User: The target is a type II toxin-antitoxin system VapC family toxin from Runella.

Target: MKYLLDTHALIWFMRGDAMLSEKAKKIILTDFQNCYVSLASFWEMSIKSSLNKLDLGLPFIEAENWALENGLSNFLKVEMEHINKLSQLPFHHRDPFDRTLIAQALTENLSIITKEKLFEEYGVTRIW

Starting binder: SELVREAEELLREIFALVKEIQRGEGTVPTFAEARERVARGLARVREAIAREEDPEIRKAAKRLAREIAIQLDNLGDLIEIRAEREAAEAGSN

This is the structural model for those sequences.
């Protein structure tokens, strides 16, 4: 099974935050070769950092290297196929980054590691 | 600074241990002992941070100490998972 981390799951993992479920943490630590991180999540984090609203515990510029050191090396670029899928999504919520992650998960046949149950409304497999 | 270098070395040691676990190398008792050594090193770093007067050195060392604590917790989980896996395999044989 292959997994896409949502942005909050990634942030909580980087912070060592207990909000990350034990199931999610175990998957990331032991099945890291099957875990993906979208550039859309780094994009969202970059914007939050520029607004002084990102509490990551390290400077945003170091986030990519941190992820690599922790075995998260599968970075998913945003492709036109994902963007086309995004245009077809029902509008259950407005967060453009979450909708991009959902479009990528559907296109790439990934489960999503997320606390947000609303993701299931789009037909993705949710892991928490 | 010597404080920052000490903290950076502790962090490097943790990542080396993680790589050993991921490669299926080493033993649980060895990893547990090494983790305890790093934990004692973190305690020494935190004591030194409390005495550090240079605000930039203190800030950098605090950031590293926070990261070391996170990585020690992750390492502890990996060691426990490895031990549980080995116990389960022994029980199935």
């Amino acid at each position: 099974m292959k997994y896409l981390l949502d942005t909050h799951a990634l942030i909580w993992f980087m912070r060592g935050d207990a909000m990350l479920s034990e199931k999610a943490k175990k998957i990331i630590l032991t099945d890291f070769q099957n875990c993906y991180v979208s550039l859309a999540s780094f994009w969202e984090m970059s914007i939050k950092s520029s607004l002084n609203k990102l509490d990551l515990g390290l400077p945003f510029i170091e986030a990519e290297n941190w992820a690599l050191e922790n075995g998260l090396s599968n970075f998913l670029k945003v492709e036109m196929e994902h963007i086309n899928k995004l245009s077809q999504l029902p509008f259950h919520h407005r967060d453009p980054f979450d909708r991009t992650l959902i479009a990528q998960a559907l296109t790439e046949n990934l489960s999503i590691i997320t606390k947000e149950k609303l993701f299931e409304e789009y037909g993705v497999t949710r892991i928490w | 600074s010597e404080l920052v270098r000490e903290a950076e070395e502790l962090l490097r040691e943790i990542f080396a241990l993680v790589k050993e676990i991921q490669r299926g190398e080493g033993t649980v008792p060895t990893f547990a002992e090494a983790r305890e050594r790093v934990a004692r090193g973190l305690a020494r770093v935190r004591e030194a941070i409390a005495r550090e007067e240079d605000p930039e050195i203190r800030k950098a060392a605090k950031r590293l100490a926070r990261e070391i604590a996170i990585q020690l917790d992750n390492l502890g989980d990996l060691i426990e998972i490895r031990a549980e896996r080995e116990a389960a395999e022994a029980g199935s044989n």

All structures and outcomes here are model predictions, not measurements.

What does the binder mutation pair I70V/D77Y do?

Advisor: It scores below the start, which remains the running best. Val70 keeps Ile70's contacts with target Arg15 and Gly16. Tyr77 gains packing and a hydrogen bond to target Glu22, but target Lys25 loses its salt bridge from Asp77 and its hydrogen bond from binder Asn74, a plausible cost.

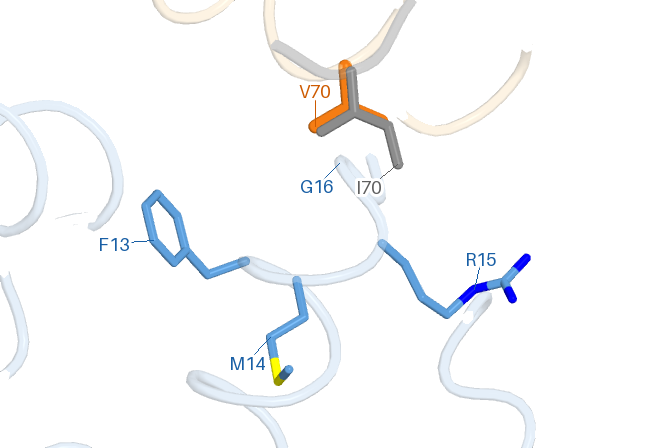
I70V beside target Arg15 and Gly16, with the old side chain gray, the new one orange and target residues blue. Dashes in these pictures mark polar contacts in a single prediction; only those that persist from model to model count as bonds in the text.

User: What about I81E?

Advisor: Predicted binding is greatly reduced. Binder Ile81 rested against target Lys26 and Thr30, whereas the variant cannot be placed reliably. Despite the nearby lysine, this spot seems to prefer packing to negative charge.

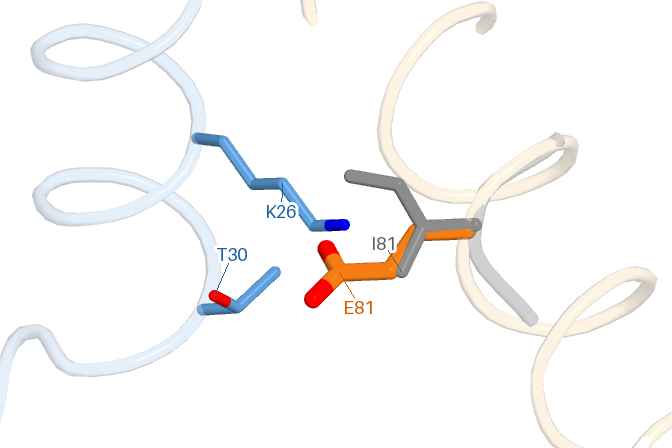
I81E overlaid on the earlier pose, near target Lys26 and Thr30.

User: And Q22M/E67L/Q71W/I81S?

Advisor: This scores far below the start. The original side chains met target Phe32, Trp66, Asn70 and the Lys26/Thr30 patch, respectively. With no dependable pose afterward, the blame cannot be divided.

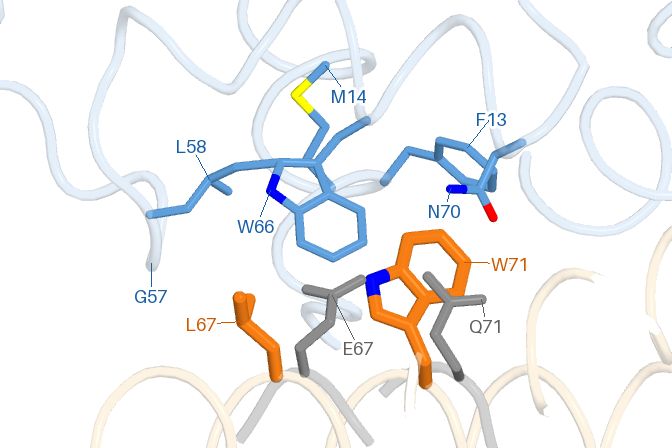
Q71W and E67L with target Trp66 and Asn70.

User: How does R46Q/E67L fare?

Advisor: Predicted binding is improved, making this the running best. Leu67 gives up Glu67's hydrogen bond to target Trp66 but still lies against it, and leucine plausibly suits that aromatic surface better. Binder Phe15 also reaches Trp66, and binder Lys19 gains a salt bridge to target Glu69. Position 46 has no consistent target contact either way, so E67L is the likelier cause, though it is not isolated.

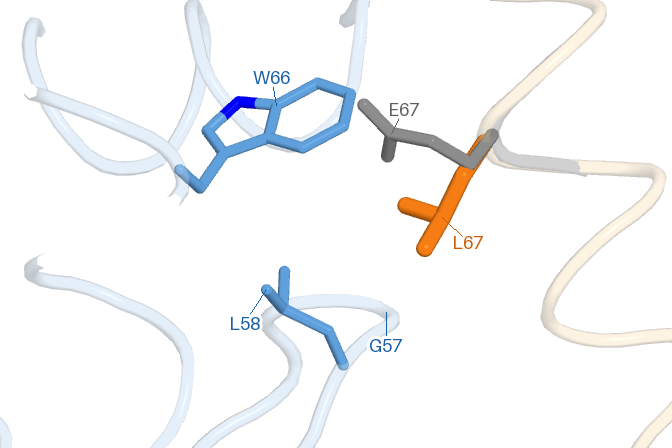
E67L with target Gly57, Leu58 and Trp66.

User: What happens on adding F15R/Q22W/R63N/D73W?

Advisor: The design scores far below the running best, and its placement is uncertain. It removes two salt bridges, binder Arg63 to target Glu62 and binder Asp73 to target Lys25, while replacing two contact residues on the first helix. Any of these could matter.

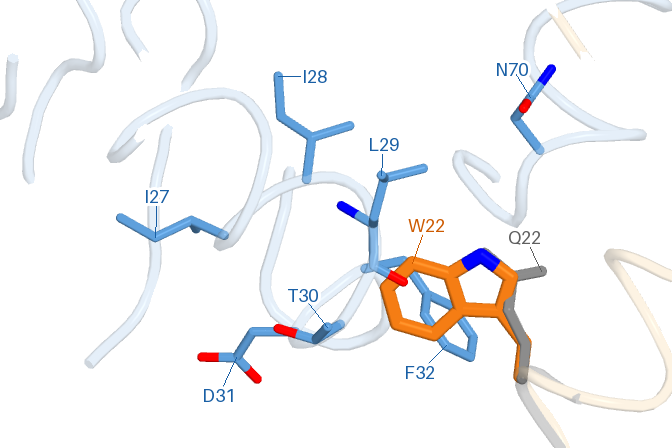
Q22W overlaid on the earlier pose, near target Leu29 and Phe32.

User: And Q22G/R63Y?

Advisor: Predicted binding is sharply reduced, with no trustworthy pose. Binder Gln22 touched target Phe32 and hydrogen-bonded to the backbone of target Leu29. Glycine has no side chain for either job, and tyrosine cannot reproduce binder Arg63's salt bridge.

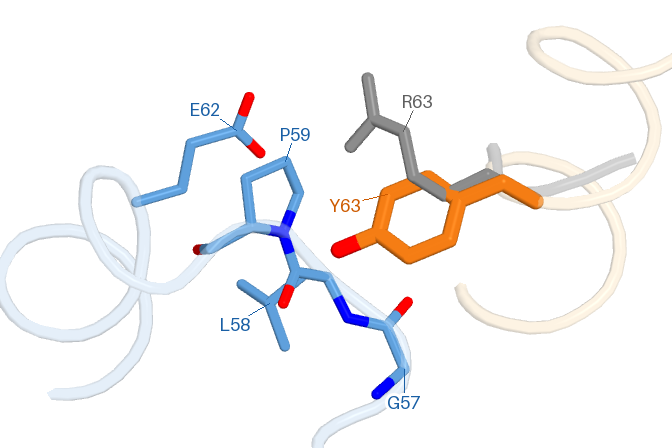
R63Y overlaid on the earlier pose, near target Pro59 and Glu62.

User: What does Q22M do alone?

Advisor: It scores far below the running best. This single mutation is enough to leave the pose unresolved. Methionine is similar to glutamine in size but lacks its amide, suggesting that the hydrogen bond to the target backbone helps locate the binder.

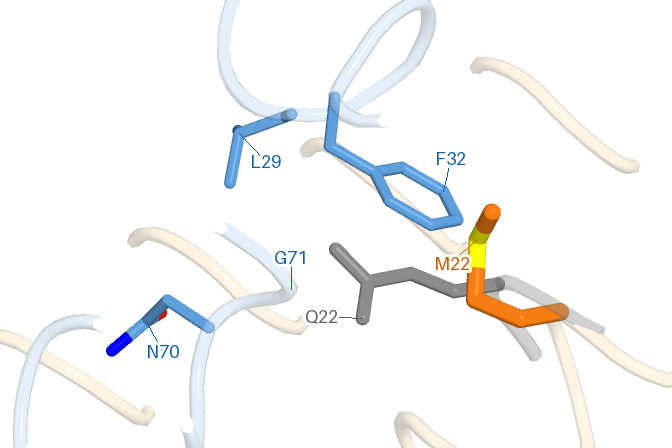
Q22M overlaid on the earlier pose, near target Leu29 and Phe32.

User: How about F15V/K19R/Q22Y/N74W?

Advisor: Predicted binding is again greatly reduced. Bulky rings replace binder Gln22 and Asn74, which hydrogen-bonded to target Leu29 and Lys25. Losing those amides may hurt, but the new contacts are too uncertain to interpret.

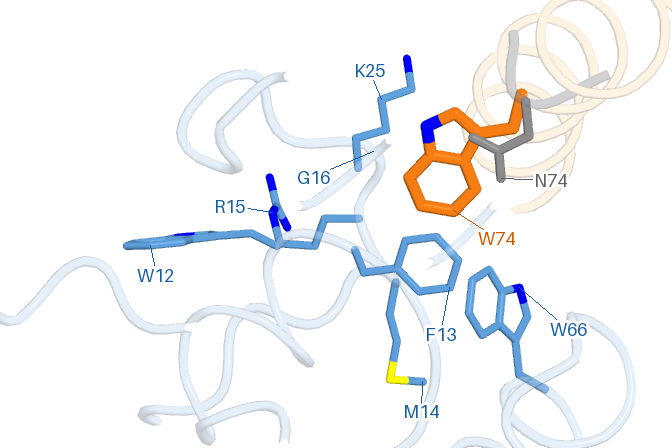
N74W with target Phe13, Gly16 and Lys25.

User: And Q22K/N74R?

Advisor: That step lands far below the running best, without a reliable pose. The same two amides become long, positive side chains. Repulsion between binder Arg74 and target Lys25 is possible, though losing Gln22 could suffice.

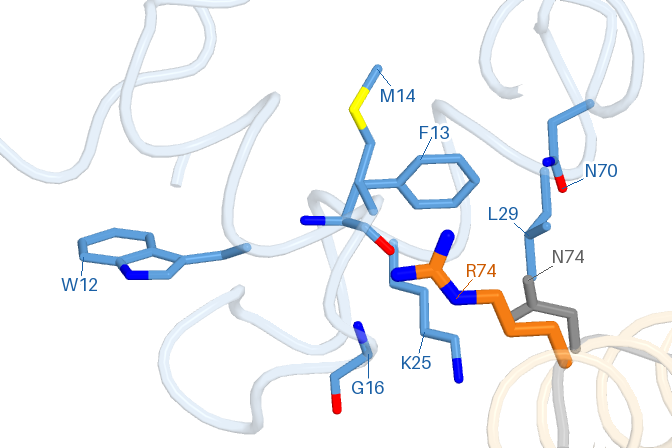
N74R overlaid on the earlier pose, near target Lys25 and Leu29.

User: What comes of L11K/I70A?

Advisor: Predicted binding is strongly reduced. Binder Ile70 covered target Arg15 and Gly16, while alanine only grazes Gly16. Binder position 11 trades a faint contact with target Trp66 for one with Glu69, and the salt bridge from binder Lys19 disappears. Lost bulk at 70 is a reasonable explanation, but L11K may contribute.

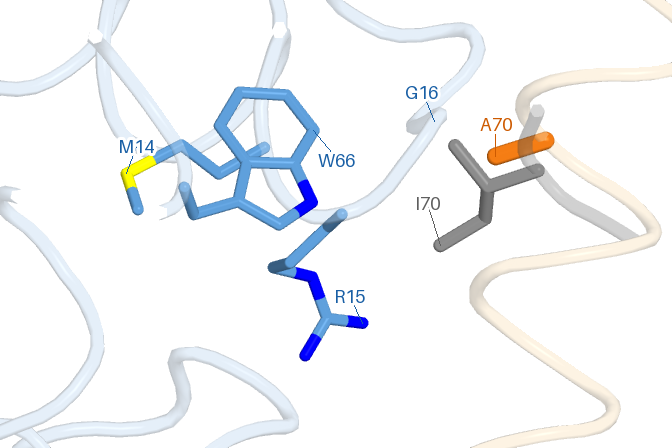
I70A with target Arg15, Gly16 and Trp66.

User: What about F15E?

Advisor: Predicted binding is essentially unchanged, and the mutation is not kept. Binder Phe15 leaned on target Trp66 and Glu69, whereas Glu15 puts a negative charge near Glu69. The contacts look less favorable and do not explain the result, so this position appears tolerant.

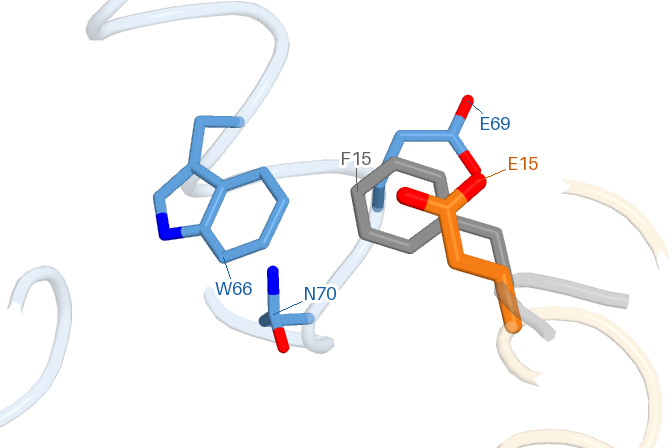
F15E with target Trp66, Glu69 and Asn70.

User: And F15K/Q22M/N74R/D77F?

Advisor: This scores below the running best. The binder shifts, with its Lys15 making no lasting contact and its Met22 touching target Phe32 without the old backbone bond. Arg74 hydrogen-bonds to the target backbone at Leu29 and Asn70, and Phe77 spreads over target Lys25, Lys26, Leu29 and Thr30. These gains apparently do not repay the losses, which include two polar partners of Lys25.

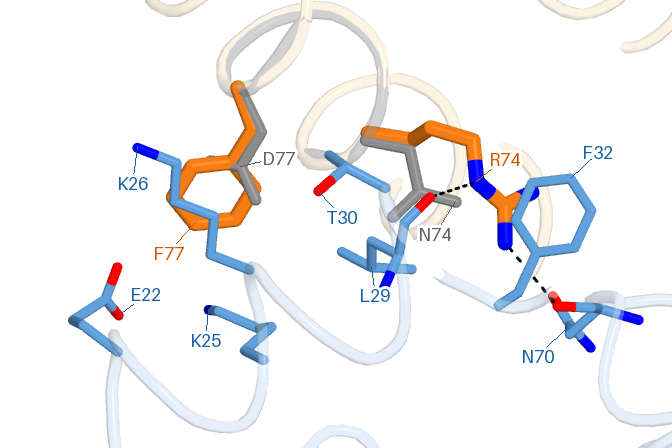
N74R and D77F near target Lys25, Leu29 and Asn70, with the old binder overlaid on the new pose.

User: What does I81Y do?

Advisor: It scores above the running best and is carried forward. Binder Tyr81 sits against target Lys26 and Thr30, just as isoleucine did. With the partners unchanged, the gain may come from a broader ring fitting better along the lysine's hydrocarbon stretch.

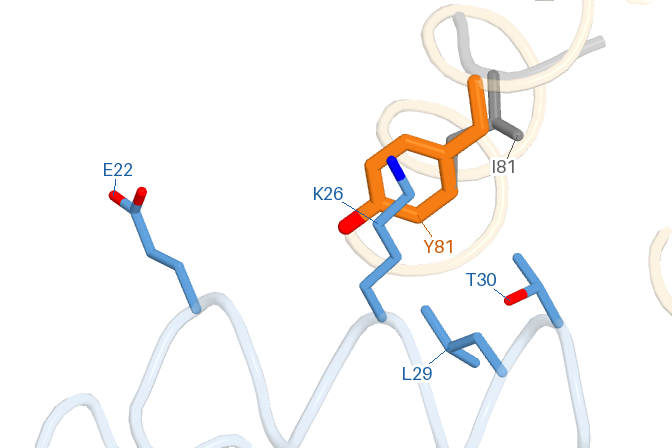
I81Y with target Lys26 and Thr30.

User: How does F15R/A60E/R63K/Q71L fare?

Advisor: Predicted binding is improved, and all four mutations join the running best. Binder Arg15 leaves target Trp66 but forms a salt bridge with target Glu69. Lys63 keeps arginine's contact with target Leu58, loses Pro59 and pairs with Glu62. Leu71 drops glutamine's hydrogen bond to target Asn70 but stays against Trp66, which binder Leu11 now also meets. Position 60 still has no regular partner. Better charge pairing and a more hydrophobic setting for Trp66 could both help, but no single mutation can be credited.

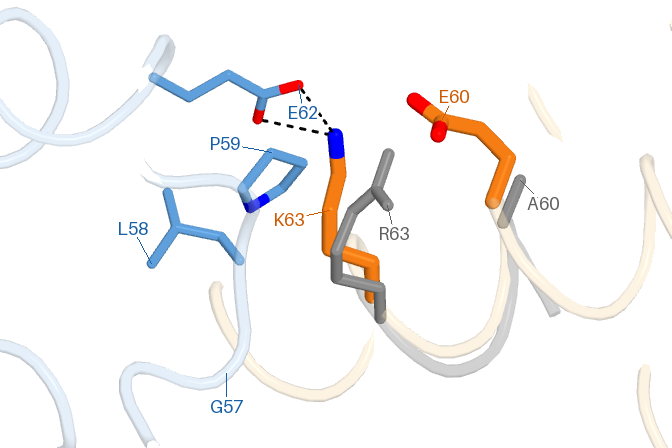
R63K and A60E with target Leu58, Pro59 and Glu62.

User: What about Q22M/D77M?

Advisor: Predicted binding is reduced. Both methionines find packing, Met22 around target Phe32 and Met77 along target Lys25, Lys26 and Leu29. However, the binder loses Gln22's backbone bond and the polar links from Asp77 and Asn74 to Lys25. Nonpolar contact seems a poor substitute here.

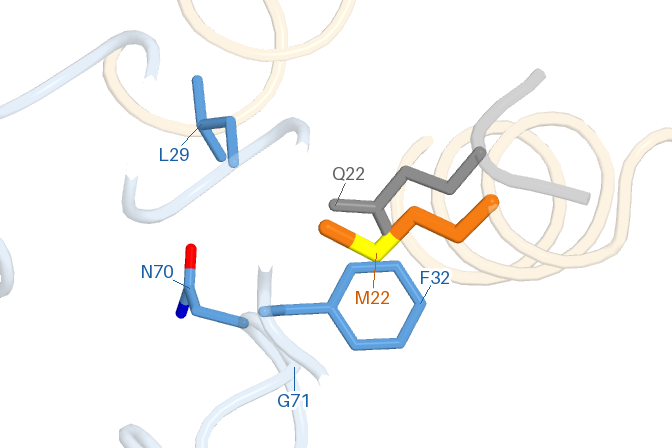
Q22M with target Leu29, Phe32 and Gly71.

User: And R66L/I70Y?

Advisor: The pair scores far below the running best. Binder Arg66 hydrogen-bonded to the backbone of target Gly57, while leucine finds no stable partner. Tyr70 gains a bond to the backbone of target Phe13 but loses isoleucine's contact with target Arg15. Either loss could be responsible.

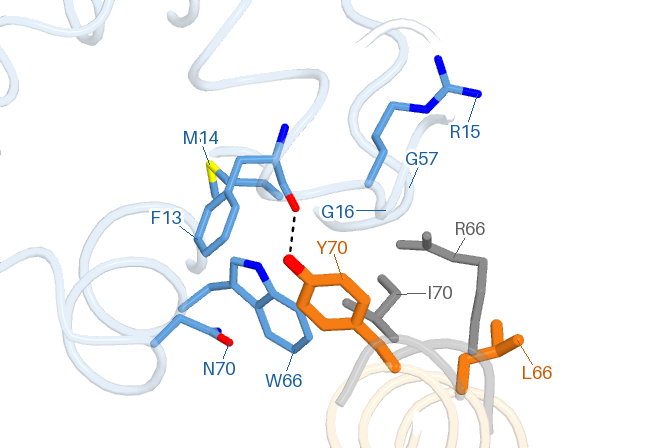
I70Y and R66L with target Phe13, Gly16, Gly57 and Trp66.

User: What does Q22W/I70N/L78Y/Y81D give?

Advisor: Predicted binding is greatly reduced, and no clear pose emerges. Besides replacing binder Gln22 and enlarging Leu78, which touched target Leu29, this step puts small polar side chains at packing positions 70 and 81. Asp81 echoes the earlier Glu81, though its share is unknown.

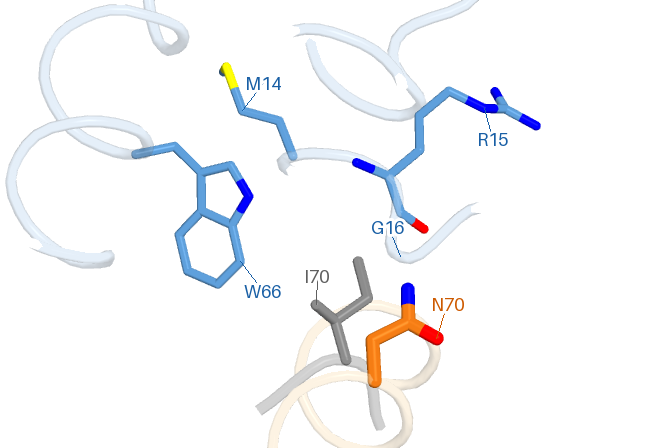
I70N overlaid on the earlier pose, near target Arg15, Gly16 and Trp66.

User: Which design is best overall?

Advisor: The one carrying F15R/R46Q/A60E/R63K/E67L/Q71L/I81Y. It scores far above the start, with a confidently predicted interface.

Sequence: SELVREAEELLREIRALVKEIQRGEGTVPTFAEARERVARGLARVQEAIAREEDPEIRKEAKKLARLIAILLDNLGDLIEYRAEREAAEAGSN

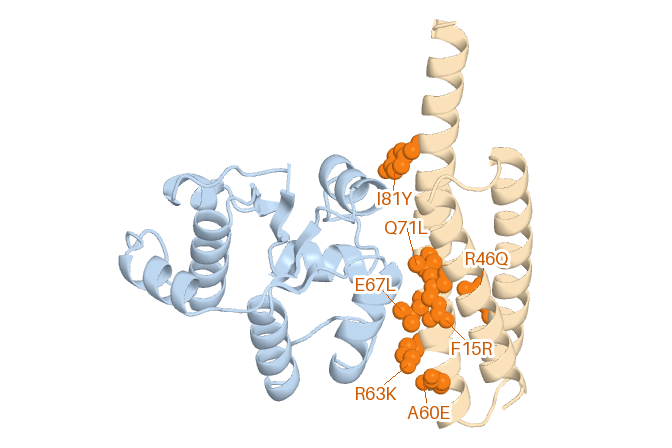
The whole complex, with the target pale blue, the binder pale orange and side chains changed from the start as orange spheres.

User: What does this target want from a binder?

Advisor: The predictions favor hydrophobic side chains around target Trp66, supplied by binder Leu11, Leu67, Ile70 and Leu71. Packing continues with Leu78 on target Leu29 and Tyr81 on target Lys26 and Thr30.

They also favor specific polar partners: binder Gln22 for the Leu29 backbone, Arg66 for the backbone of target Gly57, and Asp73, Asn74 and Asp77 for target Lys25. Binder Arg15 and Lys63 complement target Glu69 and Glu62, although position 15 looks forgiving.

The clearest things to avoid, each shown by a single mutation, are methionine in place of Gln22 and glutamate at 81. Combined mutations also argue, less directly, against changing Ile70 or trading the polar partners of target Lys25 for hydrophobic bulk.